A nanobody against an Aeromonas winged helix-turn-helix domain

The surface this nanobody covers is a set of strands and their adjoining loops on a winged helix-turn-helix domain-containing protein from Aeromonas. It is rich in lysine and arginine, with a few acidic and hydrophobic side chains among them. Every structure and outcome here is computed, a model's prediction of binding rather than a measurement.

Target: MAVEREKIQLEHNSKLMTIDVTEGYIKLGNKDNLRMMKLGKREAAILRFFLKHENEVVSKDELLEHAWKETIVCENSVVVAVSNLRRLFRKIDEDCCCLKTISGKGYIFSAAESGFLKKITH

Starting nanobody: QVQLVEYGGGSVQAGGYLRLSCVASGSTSNILLTGWYRQAPGKERELVASIFSDGDTNYADSVKGRFTISRDNAKNTVYLQMNSLKPEDTAVYYCAAELYTLDLYDYWGQGTQVTVSS

Numbering runs sequentially along each chain, with no antibody scheme applied. Swaps are always in the binder, and each mutant is built on, and compared with, the best design so far.

1. E98Y is predicted to impair binding severely. In CDR3, E98 forms salt bridges with target R5, K7 and K27 and a hydrogen bond with Y25. With tyrosine there, the model finds no reliable pose. A bulky, neutral ring probably suits this cluster of positive charges poorly.

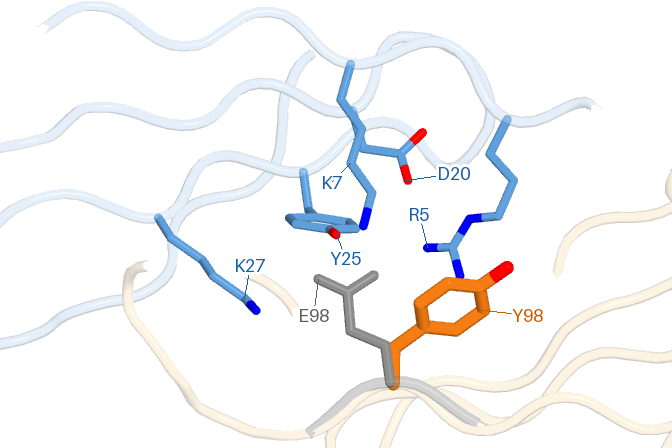
E98Y laid onto the earlier pose near target R5, K7, Y25 and K27, with the old side chain gray, the new one orange and target residues blue. Dashes in these pictures mark polar contacts in a single prediction; a bond that most other predictions lack is treated as absent in the text.

2. L32R is far less likely to bind, by the model, which cannot place it with confidence. This CDR1 leucine rests against target Y25 and M36. Arginine presumably spoils that hydrophobic fit and brings positive charge to an already basic surface.

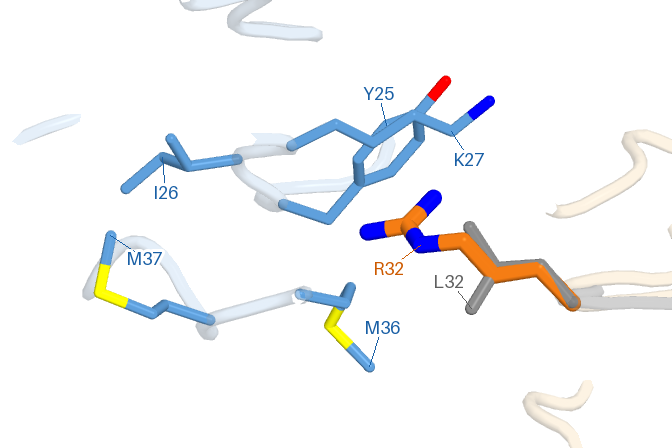
L32R overlaid on the earlier pose, beside target Y25, K27 and M36.

3. E98D/Y100F is predicted to be beneficial and becomes the best design so far. The shorter D98 keeps target K7, K27 and Y25, loses the R5 salt bridge, and here sits clear of the like-charged D20. F100 gives up the tyrosine's hydrogen bonds to the target backbone at L34 and M36, but lies along L34, R35 and M36. Either swap could account for the gain.

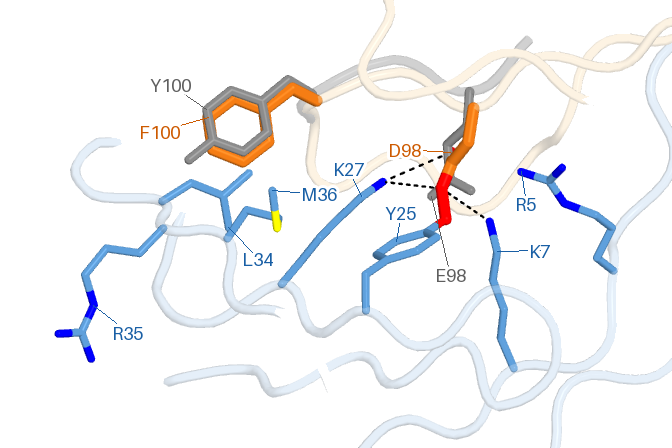
E98D/Y100F with target R5, K7, Y25, K27 and L34 to M36.

4. D106N is predicted to be strongly deleterious, leaving no dependable pose. D106, late in CDR3, pairs with target R5 and K7. Asparagine is nearly the same size and can still hydrogen-bond, so the contacts alone cannot say whether charge or some finer geometry is responsible.

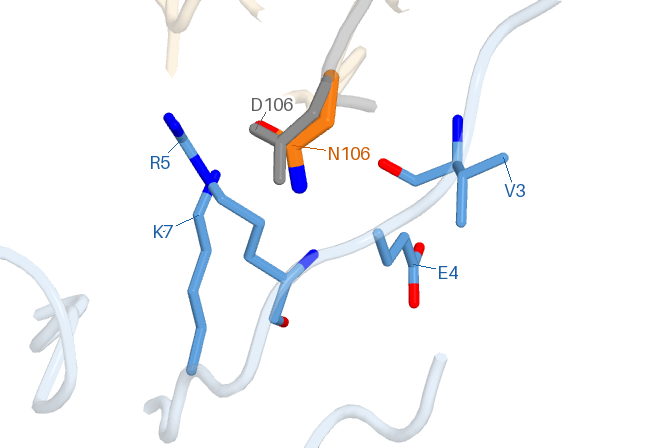
D106N set on the earlier pose near target R5 and K7.

5. S53F/F100D is predicted to impair binding greatly, and its placement becomes uncertain. S53 in CDR2 has no lasting target contact, while F100 covers target L34 to M36. Aspartate seems a poor match for that largely nonpolar patch, though the new ring at 53 may also contribute.

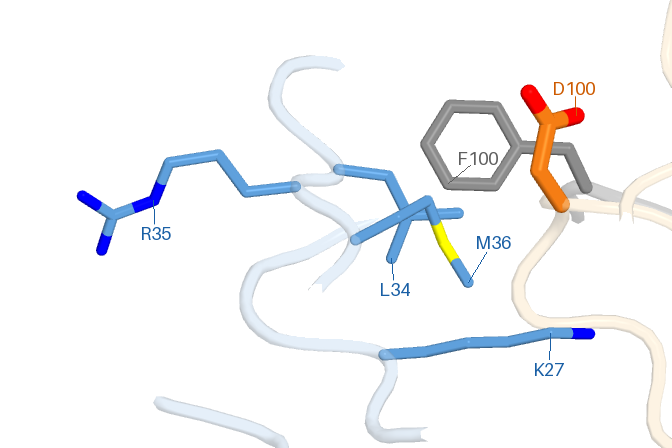
F100D with target K27, L34, R35 and M36.

6. F52W/L104N is much less likely to bind, by the model. In CDR2, W52 touches target Y25 and K38 just as phenylalanine did. N104 trades leucine's packing on target Q9 and I120 for hydrogen bonds to T18 and, through its backbone, K7. Elsewhere, binder L47, N58 and D98 lose contacts with T22, E23 and K27, respectively, suggesting that one or both swaps disturb the wider fit.

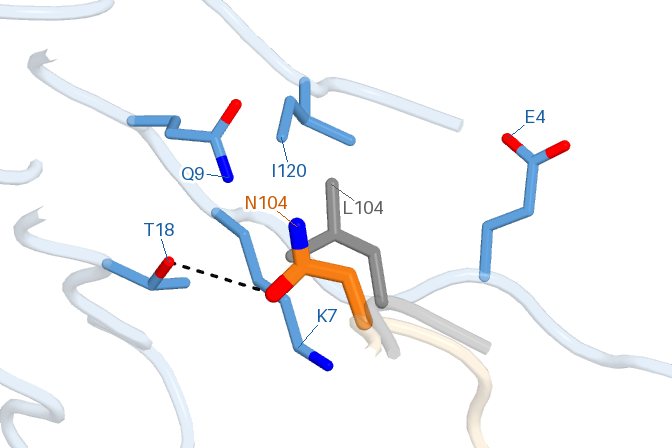
L104N among target K7, Q9, T18 and I120.

7. L33R/A96W is predicted to be highly deleterious. L33 in CDR1 sits against target E23 and Y25, and A96, at the base of CDR3, makes no regular contact. Arginine might have paired with E23, but no convincing complex emerges. Either larger side chain could crowd the interface.

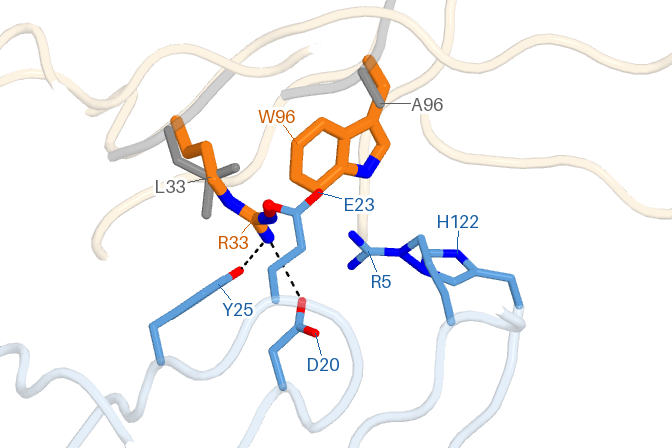
L33R/A96W with target R5, D20, E23 and Y25.

8. With L32G/Y107R, predicted binding is badly impaired and the pose unresolved. Glycine removes the side chain that covers target Y25 and M36, while arginine adds positive charge at a CDR3 position with no stable contact. The result fits a need for leucine's bulk at 32 without isolating it.

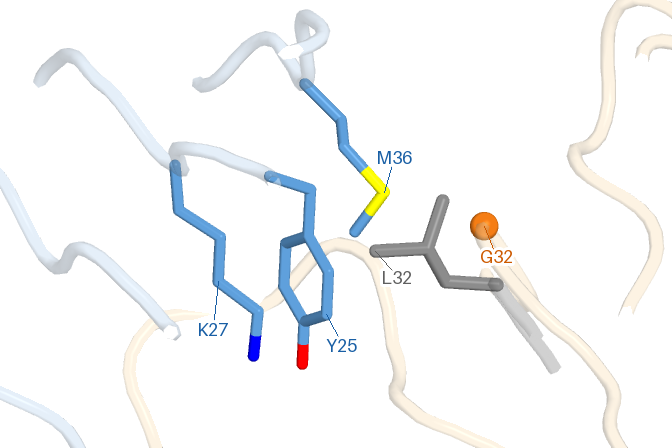
L32G beside target Y25, K27 and M36.

9. N58D/D98S makes binding far less likely, by the model, which settles on no clear arrangement. N58 in CDR2 hydrogen-bonds to the backbone of target E23, so aspartate would put one acid near another. Serine at 98 gives up the charge that pairs with target K7 and K27. Both are plausible costs.

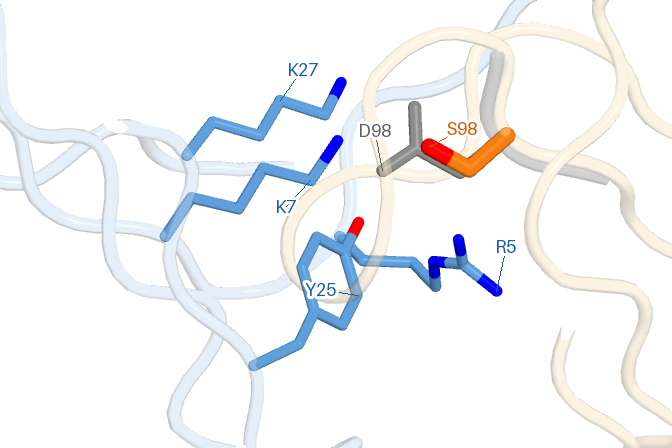
D98S superimposed on the earlier pose near target R5, K7, Y25 and K27.

10. F52W/F100L/Y105D is predicted to impair binding heavily, with no trustworthy pose. It enlarges the ring against target Y25 and K38, removes the ring along L34 to M36, and puts an acid at a CDR3 position without a persistent contact. F52W recurs from mutant 6, which makes it a suspect, though it is never tested alone.

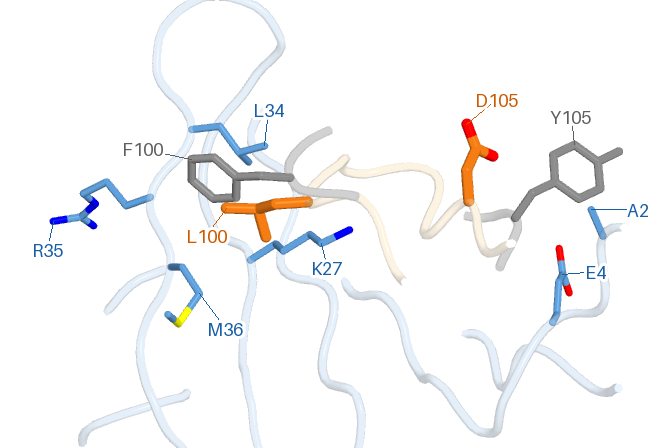
F100L/Y105D on the earlier pose, with target E4, K27 and L34 to M36.

11. D54M/L102V is predicted to be very deleterious, and the model cannot position it reliably. D54 in CDR2 forms a salt bridge with target K38, and L102 in CDR3 reaches N30, K31 and L34. Methionine is uncharged and valine is shorter and branched near the backbone, but which difference matters is unclear.

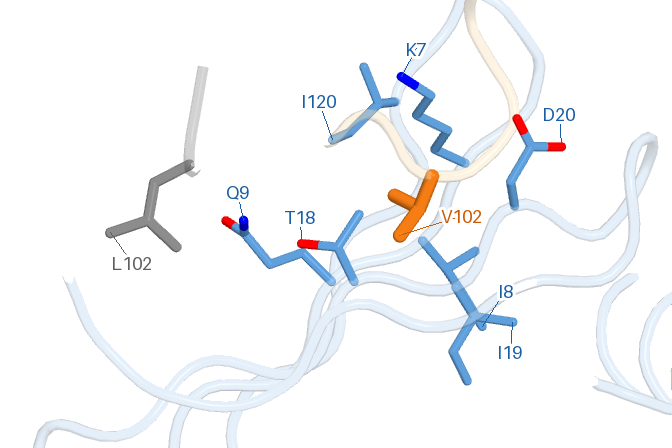
L102V laid onto the earlier pose, with target K7, Q9, T18 and I120.

12. L33P/D56Y is far less likely to bind, by the model, and its pose is in doubt. Proline replaces the leucine against target E23 and Y25 and may distort CDR1. Tyrosine removes CDR2's other salt bridge to target K38. Their effects cannot be separated.

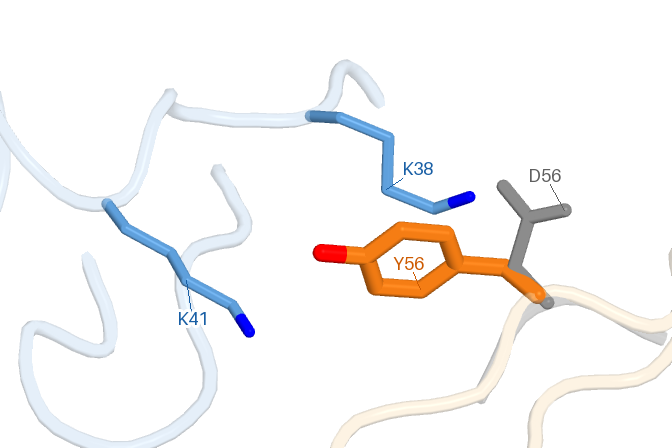
D56Y overlaid on the earlier pose near target K38 and K41.

13. F100L/Y105T is predicted to be neutral and is not carried forward. L100 leaves target L34 to M36 and leans on K27, while T105, like the tyrosine, stays out of steady contact. A ring at 100 therefore seems dispensable, which points toward F52W or Y105D in mutant 10.

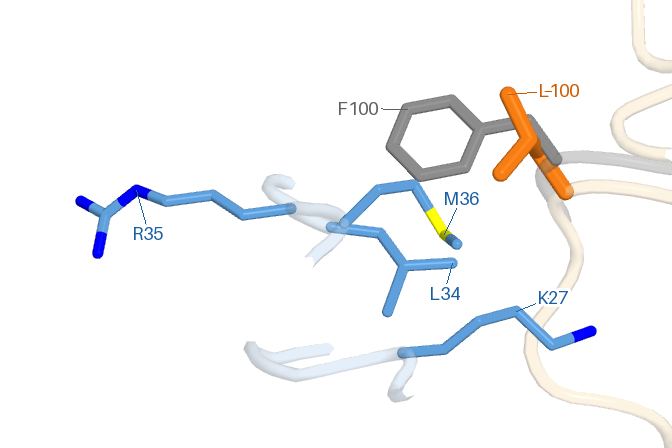
F100L with target K27, L34, R35 and M36.

14. D106T is predicted to improve binding and is carried forward. Threonine stays against target R5 and hydrogen-bonds to K7, with neither salt bridge left. Binder Y37 and L104 gain packing on T22 and T18, and the D103 backbone gains a hydrogen bond to K27, although D98 loses its salt bridge there. Charge at 106 is thus not required. Since asparagine fares so differently, threonine's branched shape may be what helps seat the loop.

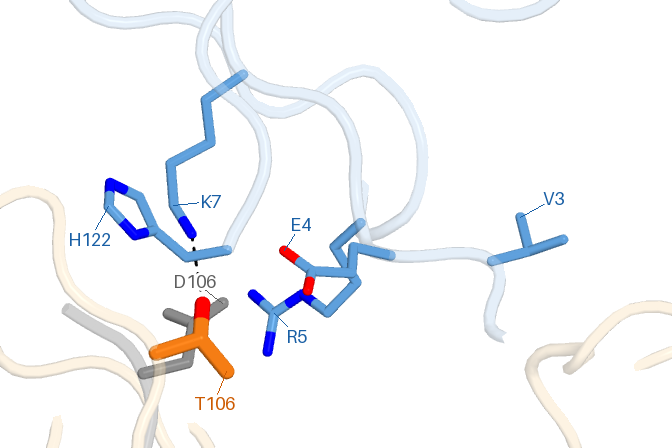
D106T near target R5, K7 and H122.

15. L102Q/D103N is predicted to impair binding sharply, yielding no credible pose. L102 lies against target N30 and K31, and D103 holds K27 through its backbone. Asparagine could keep that bond and glutamine could suit those polar neighbours, so the contacts do not explain the drop.

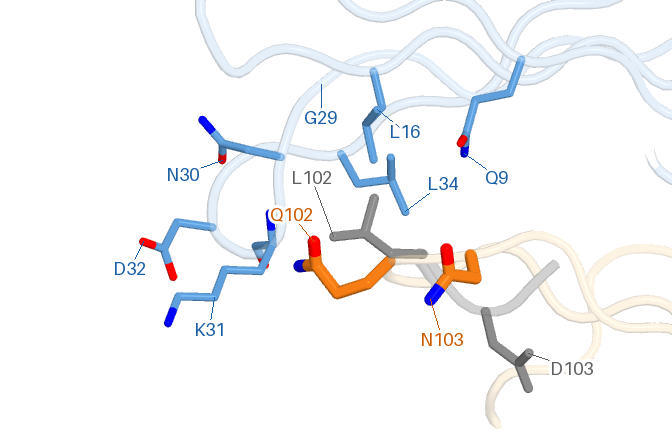
L102Q/D103N set on the earlier pose beside target L16 and G29 to K31.

16. D54N/L102Q/L104P is more likely to bind, by the model, and becomes the best design so far. N54 lets go of target K38, as does binder F52. Q102 keeps N30 and K31, adds L16 and hydrogen-bonds to the G29 backbone. P104 loses Q9 and T18 but retains I120 and the backbone bond to K7, and binder Y105 joins it on I120. Proline may stiffen CDR3 usefully. Since glutamine is tolerated here, D103N becomes the likelier cause in mutant 15.

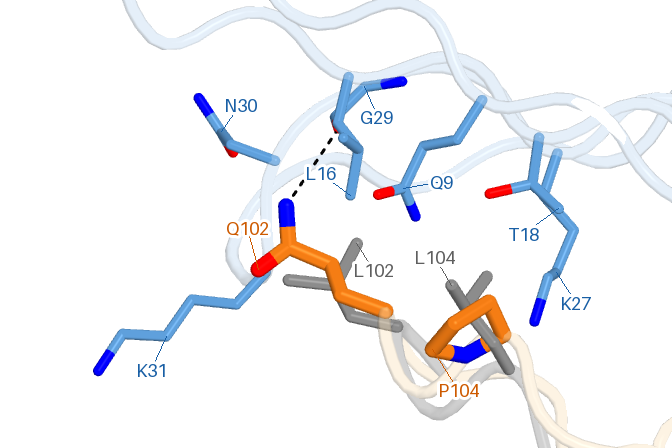
L102Q/L104P with target Q9, L16, T18 and G29 to K31.

17. Q102L is predicted to leave binding about unchanged, so glutamine stays. Leucine contacts the same target L16, N30 and K31 without the hydrogen bond to G29. That bond appears to add little, so the previous gain probably comes from D54N, L104P or both.

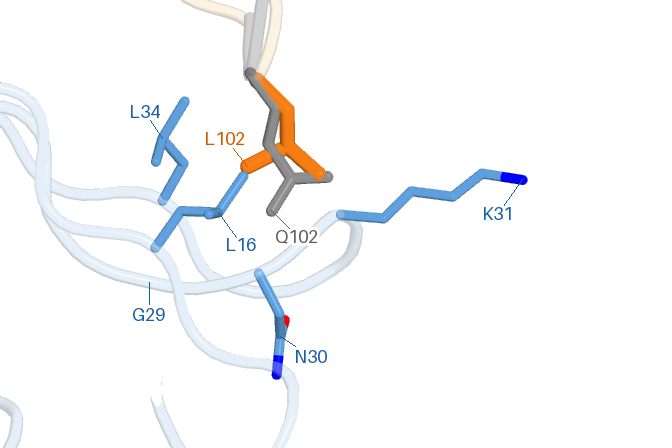
Q102L beside target L16, G29, N30 and K31.

The best design overall is mutant 16, carrying D54N/E98D/Y100F/L102Q/L104P/D106T. It is far more likely to bind than the starting nanobody, by the model, although confidence in its interface is only moderate.

Final nanobody: QVQLVEYGGGSVQAGGYLRLSCVASGSTSNILLTGWYRQAPGKERELVASIFSNGDTNYADSVKGRFTISRDNAKNTVYLQMNSLKPEDTAVYYCAADLFTQDPYTYWGQGTQVTVSS

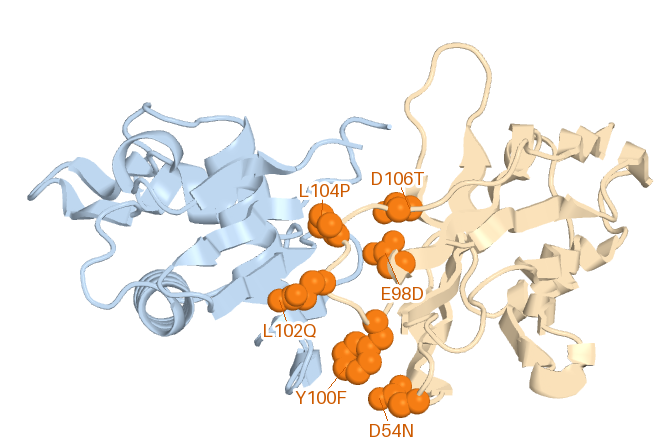
The final complex, with the target pale blue, the binder pale orange and side chains that differ from the start as orange spheres.

For this target, the predictions favor an acid at binder position 98, facing the basic cluster and hydrogen-bonding to target Y25. In the final model D98 pairs with R5 and K7, and is again close to D20. Position 106 meets the same two basic residues and does best with threonine. Leucines at 32 and 33 and phenylalanine at 52 surround target Y25, while binder Y37, S50 and N58 hydrogen-bond to E23 and D56 pairs with K38.

Along CDR3, the backbone at 99, 101 and 103 holds target K27. The predictions accept a hydrophobic residue at 100, either leucine or glutamine at 102, and proline at 104 against target I120. The salt bridge from 54 is expendable.

The clearest swaps to avoid are E98Y, L32R and D106N, each predicted to be strongly deleterious alone. Tryptophan at 52, aspartate at 100, asparagine at 103 and replacements for L33 also warrant caution, though they appear only alongside other swaps.